Point mutations in a nanobody designed against RelB

The target is a bacterial protein annotated as the addiction module antitoxin RelB, or possibly one domain of it. The site combines the start of its chain, an adjoining β-strand and neighbouring helices that present both hydrophobic and arginine side chains.

Target sequence: MGMRYVISLHHIVTTRDIPKLDAFWRHTIRDGIREKLASKPELYGKPLRNTLKGCWGLRVGDYRVIYKIETSSVRIIAVIHRSRGYGEVASRV

Starting nanobody (VHH) sequence: QVQLVESGGGLVQPGGSLRLSCAASGRGFGDILVNWVRQPPGKGLEWVSGIYKDGSDKTYADSVEGRFTIIRDNDKKMVYLQMTSLKTEDTAVYYCAKGWLPGIIVEGHYEGQGTQVTVSS

This is the structural model for those sequences.
Amino acid sequence: MGMRYVISLHHIVTTRDIPKLDAFWRHTIRDGIREKLASKPELYGKPLRNTLKGCWGLRVGDYRVIYKIETSSVRIIAVIHRSRGYGEVASRV
Amino acid sequence: QVQLVESGGGLVQPGGSLRLSCAASGRGFGDILVNWVRQPPGKGLEWVSGIYKDGSDKTYADSVEGRFTIIRDNDKKMVYLQMTSLKTEDTAVYYCAKGWLPGIIVEGHYEGQGTQVTVSS
């Protein structure tokens, strides 16, 4: 298995964000993270601005995966519905 | 809930073998996927191997496939990494960590200390 990045989930992602998802979105987002962010996070995501400068966003349907790219890892900060603001996410960075 | 602690590292010559241990305590070990990751000197984390909760599916990074074997013993709450044909590039601090999938670890589930493996002549 040829991975360029270790994916690291912020604990709030596992305790709050993921449990709120139904099974379809949980699997869809998981597959998107594995297939896109473990290999080419700059290709598939978009850089964010303002309070989330330095973070990236991957769109998976109605959700956004917010992450930081490090030397050999991608740190997942949040999984939020795209209708939500970023205020809560900023406290996790 | 589950706490994972690594041990078994050491100094070994190229071509040598070493077995790392990952001991679990607390609740929930039987429900987690376990990853081994490593951090070479001056570099970032690198995924090594993962094993699903029932032990049936084992995955390896290309760089270690054929040389490393991940093993799980749910009765003893242990995961092992059997390393053979060790190379100098295997030198790193090794961590075991809870994961969602192979290569996807959960923050705070690997110990800050890890276990040091040094492969040197």

Residues are numbered sequentially along each chain, not by an antibody scheme. In the starting design, the binder's CDR3 loop pairs with the target strand at Ile7 and Leu9, while its framework meets target Met1 and Met3. All structures and effects on binding come from a computational model, and none is measured. Each variant is compared with the reference, the best design up to that point.

(1) His109Gly removes a side chain late in the binder's CDR3 that has no stable contact with the target. The variant scores level with the reference and is not retained. Gly109 makes no lasting contact either, which suggests that the histidine is dispensable.

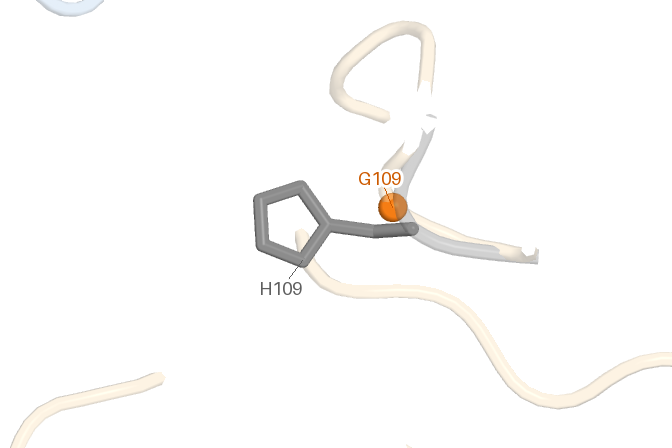
His109Gly, with the old side chain gray and the new one orange; target residues, blue in close-ups, are too distant to appear here. The close-ups each come from a single predicted structure, whose polar contacts are dashed; the text counts only contacts that most of the models share.

(2) Lys58Ile replaces a binder lysine at the end of CDR2 that does not engage the target. The mutation is predicted to weaken binding and is dropped. The model cannot place this variant reliably, so contacts offer no explanation.

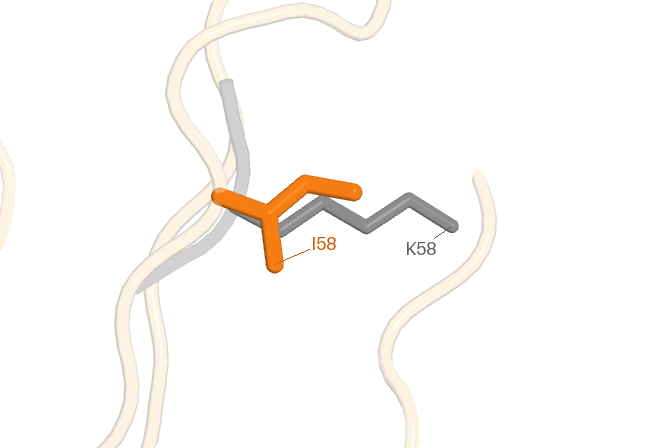
Lys58Ile, superimposed on the reference pose, with no target residue near enough to draw.

(3) Glu107Gly alters a CDR3 residue that shares a backbone hydrogen bond with target Leu9, lies against Leu9, His10 and Arg75, and forms a salt bridge with Arg75. The change is predicted to be tolerated, and the reference stands. Gly107 loses the side-chain interactions but keeps the bond to Leu9 and adds one from its backbone to target Ser8. The main chain probably matters more here than the charge.

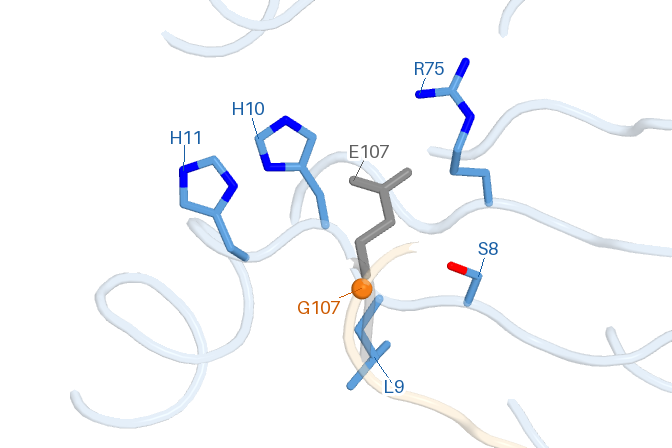
Glu107Gly beside target Ser8, Leu9, His10, His11 and Arg75.

(4) Pro102Thr replaces a CDR3 proline that rests against target Met1. This variant comes out far behind in the prediction and is discarded. No dependable binding arrangement emerges. One possibility is that the proline ring holds the loop in a shape that presents the following residues to the target strand.

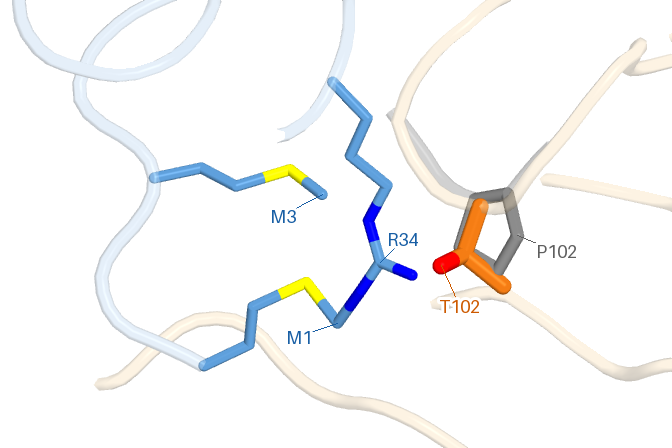
Pro102Thr with target Met1, Met3 and Arg34.

(5) Ile105Val shortens a CDR3 residue that touches target Val6 and Ser8 and pairs through its backbone with Ile7 and Leu9. Predicted binding is essentially unchanged, and isoleucine stays. Val105 preserves the pairing and the Ser8 contact but no longer reaches Val6, while binder Tyr110 now meets Ser8. Both residues are β-branched and suit an extended backbone, which may make them interchangeable.

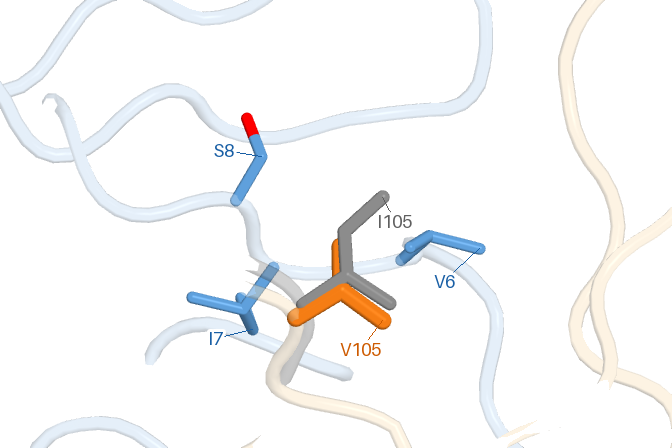
Ile105Val alongside target Val6, Ile7 and Ser8.

(6) Leu101Val changes a CDR3 leucine lying against Arg30 and Arg34 on a target helix. The variant scores above the reference and takes its place. Val101 contacts both arginines, binder Ile104 gains a contact with target Ile33, and binder Asp62 loses its hydrogen bond to the target Met1 backbone. The shorter side chain may let the loop settle closer to the helix.

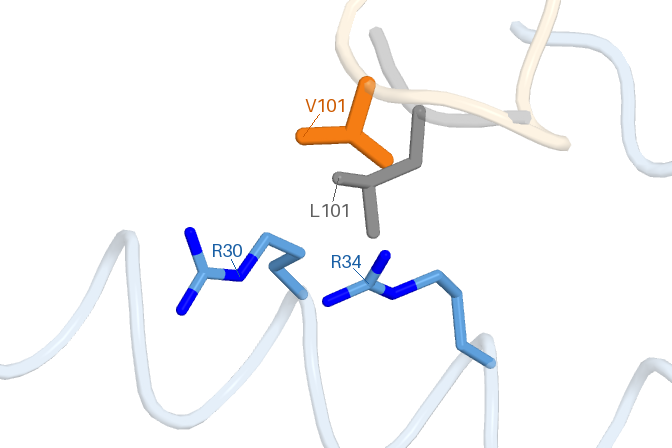
Leu101Val facing target Arg30 and Arg34.

(7) Lys58Ile is now made in the binder carrying Val101, where the lysine still has no persistent target contact. It is predicted to be tolerated but is not kept. Ile58 does not engage the target either. The contrast with variant 2 suggests that the effect depends on the rest of the binder.

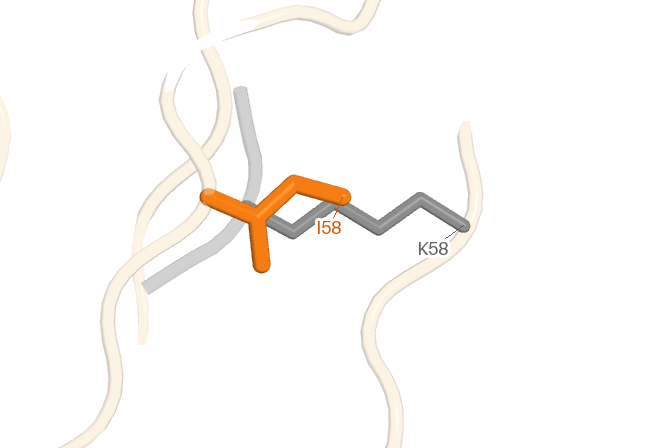
Lys58Ile, with no target residue within drawing distance.

(8) Trp100Gln replaces a CDR3 tryptophan that sits among target Leu9, Ile18, Arg26 and Arg30. The mutation is predicted to be severely damaging, so tryptophan remains. The model finds no convincing placement for the binder. A smaller, polar amide presumably cannot cover the hydrophobic residues and arginine stems as the indole ring does.

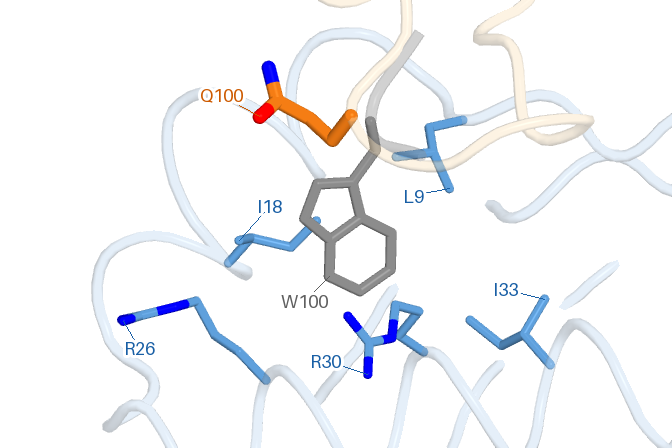
Trp100Gln, overlaid on the reference pose, among target Leu9, Ile18, Arg26, Arg30 and Ile33.

(9) Val106Thr exchanges a methyl group for a hydroxyl on a CDR3 residue that contacts target Thr14. The variant scores about even with the reference, which is unchanged. Thr106 only grazes target Leu9 and Thr14, implying that close packing here contributes little.

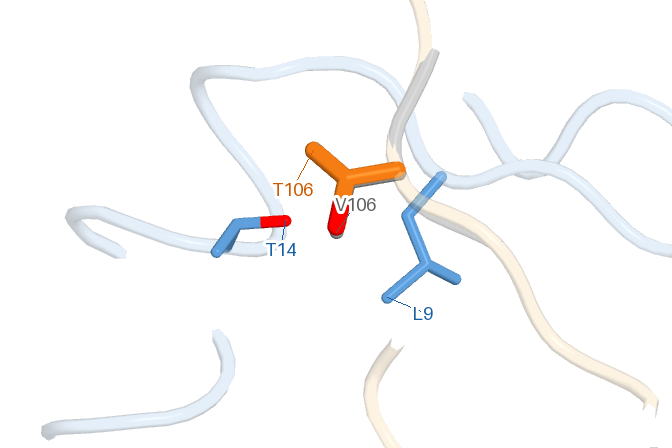
Val106Thr near target Leu9 and Thr14.

(10) Trp100Leu puts an aliphatic side chain in place of the binder's indole, which contacts target Leu9, Ile18, Arg26 and Arg30. It scores far below the reference and is set aside. The modelled complex is too uncertain to assign contacts. Together with Trp100Gln, this suggests that hydrophobicity alone is insufficient and that the broad, flat ring is needed to span strand and helices.

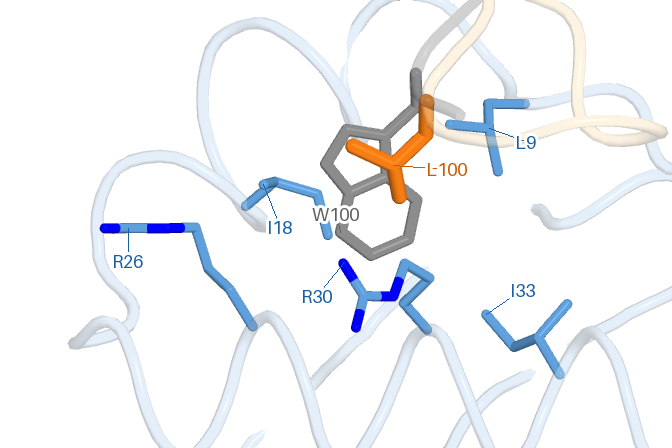
Trp100Leu among target Leu9, Ile18, Arg26, Arg30 and Ile33.

(11) His109Gly is made in the binder carrying Val101, where the histidine again lacks a stable target contact. It is predicted to strengthen binding greatly and is carried forward. Gly109 itself has no lasting partner on the target. Elsewhere, binder Asp62 gains a backbone-to-backbone hydrogen bond with target Met1, and the backbone of binder Pro102 bonds to target Arg34, which Val101 no longer touches. Glycine may allow CDR3 to adjust its shape. Because the same mutation is neutral in variant 1, the benefit appears to depend on Val101.

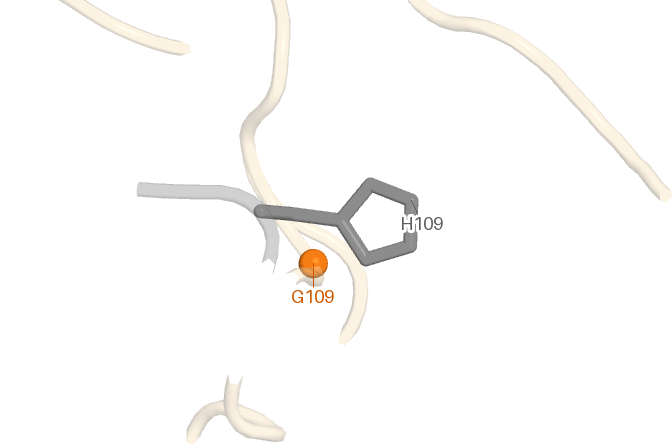
His109Gly, with no target residue close enough to be shown.

(12) Leu33Ala trims a side chain in the binder's CDR1 that makes no consistent contact with the target. The variant comes out far ahead in the prediction and becomes the reference. Ala33 also makes none, but binder Asp57 forms a salt bridge with target Arg34, and binder Thr59 regains the contact with target Met1 seen in the starting design. The effect is probably indirect, with reduced bulk perhaps letting the neighbouring loops sit differently against the target.

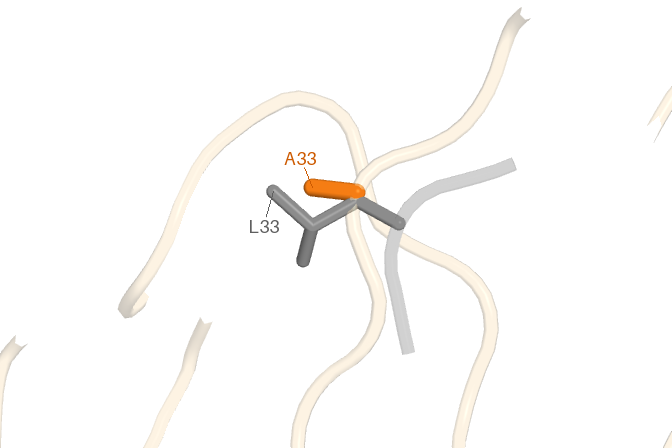
Leu33Ala, with no target residue in drawing range.

(13) Ile105Val is applied to this new reference, in which binder Ile105 still touches target Val6 and Ser8 and pairs with Ile7 and Leu9. The prediction hardly moves, and the mutation is not adopted. Val105 keeps the backbone bonds and the Ser8 contact, while target Val6 loses touch with both this residue and binder Leu45. As in variant 5, packing against Val6 seems expendable.

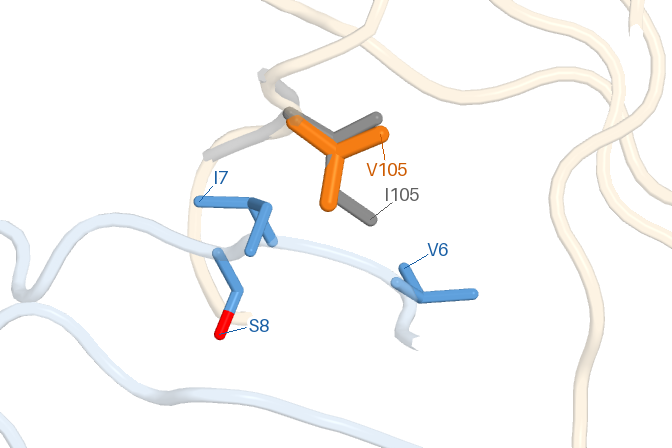
Ile105Val next to target Val6, Ile7 and Ser8.

(14) Glu107Pro replaces the binder glutamate that bonds to the target Leu9 backbone, contacts Leu9 and His10, and forms a salt bridge with Arg75. The mutation is predicted to weaken binding sharply and is rejected. Pro107 lies against target Leu9 and His11 without the backbone bond, and binder Trp47, Thr59 and Tyr60 all lose their interactions with target Met1. Since glycine is tolerated without the salt bridge, the likely cause is that proline, with its constrained ring and no amide hydrogen, interrupts the strand pairing.

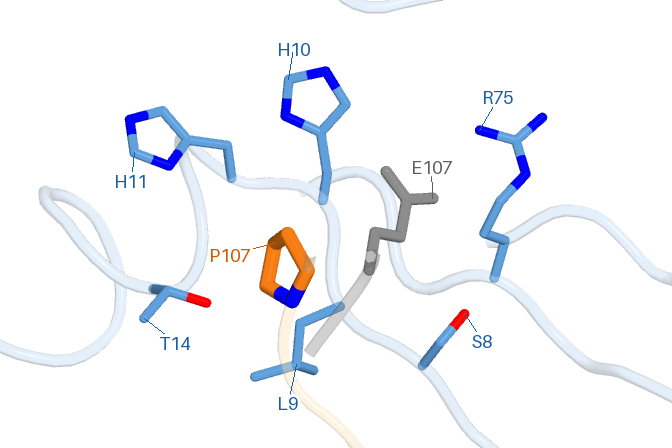
Glu107Pro with target Ser8, Leu9, His10, His11, Thr14 and Arg75.

(15) Ile105Tyr introduces an aromatic ring at the binder position that touches target Val6 and Ser8 and pairs with Ile7 and Leu9. The variant scores far below the reference and is not retained. Tyr105 keeps all of these interactions and also presses against Ile7, so the contacts do not account for the result. A bulky side chain without β-branching may fit the paired strands less well.

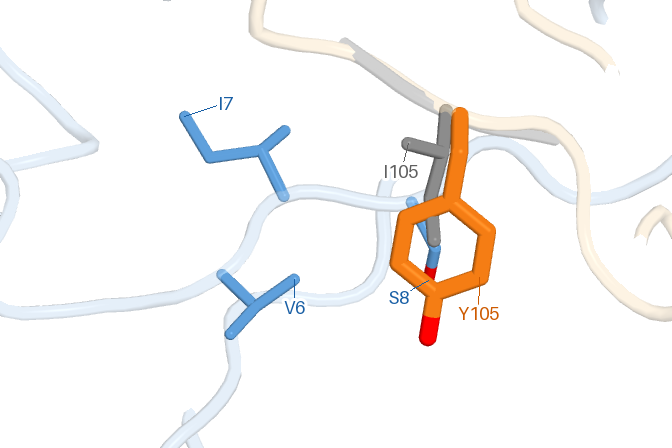
Ile105Tyr beside target Val6, Ile7 and Ser8.

(16) Ile105His places a smaller, more polar ring at the same binder position, where isoleucine contacts target Val6 and Ser8 and bonds to Ile7 and Leu9. It is predicted to be strongly damaging, and the reference stands. His105 preserves the local interactions, but binder Leu45, Trp100 and Val106 lose contact with target Val6, Arg26 and Thr14, respectively. With valine tolerated and both rings disfavored, the position appears to prefer a compact, β-branched aliphatic residue.

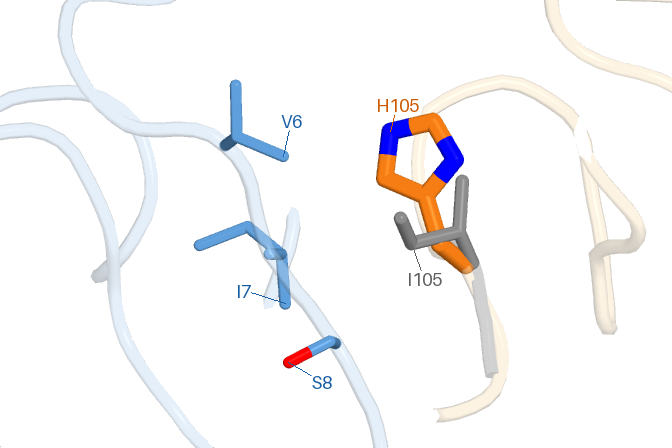
Ile105His beside target Val6, Ile7 and Ser8.

The best design overall is variant 12, which combines Leu33Ala, Leu101Val and His109Gly. It scores far above the starting design, and its interface is predicted with confidence.

Final sequence: QVQLVESGGGLVQPGGSLRLSCAASGRGFGDIAVNWVRQPPGKGLEWVSGIYKDGSDKTYADSVEGRFTIIRDNDKKMVYLQMTSLKTEDTAVYYCAKGWVPGIIVEGGYEGQGTQVTVSS

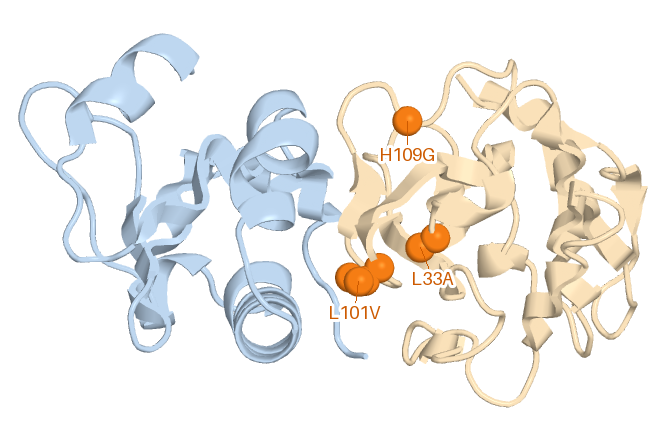
The whole final complex, with the target pale blue, the binder pale orange and the side chains that differ from the start as orange spheres.

Against this target, the predictions favor a binder whose CDR3 extends the target's β-sheet, with the backbones of binder residues 105 and 107 bonding to the strand at Ile7 and Leu9. Position 105 suits isoleucine or valine. Position 107 appears to need a backbone amide hydrogen more than a negative charge. Toward the target helices, the favored binder has tryptophan at 100, valine rather than leucine at 101, and proline at 102, while 106 accepts valine or threonine.

Other modelled contacts involve binder positions that no variant tests. Ile104 lies among target Ile7, Leu9, Ile33 and Arg34, and Asp57 pairs with Arg34. Binder Trp47, Thr59, Tyr60 and Asp62 gather around target Met1.

Outside the direct contacts, the predictions favor small binder residues: glycine at 109 when Val101 is present, and alanine at 33 in combination with both. They disfavor glutamine or leucine at 100, threonine at 102, tyrosine or histidine at 105, and proline at 107.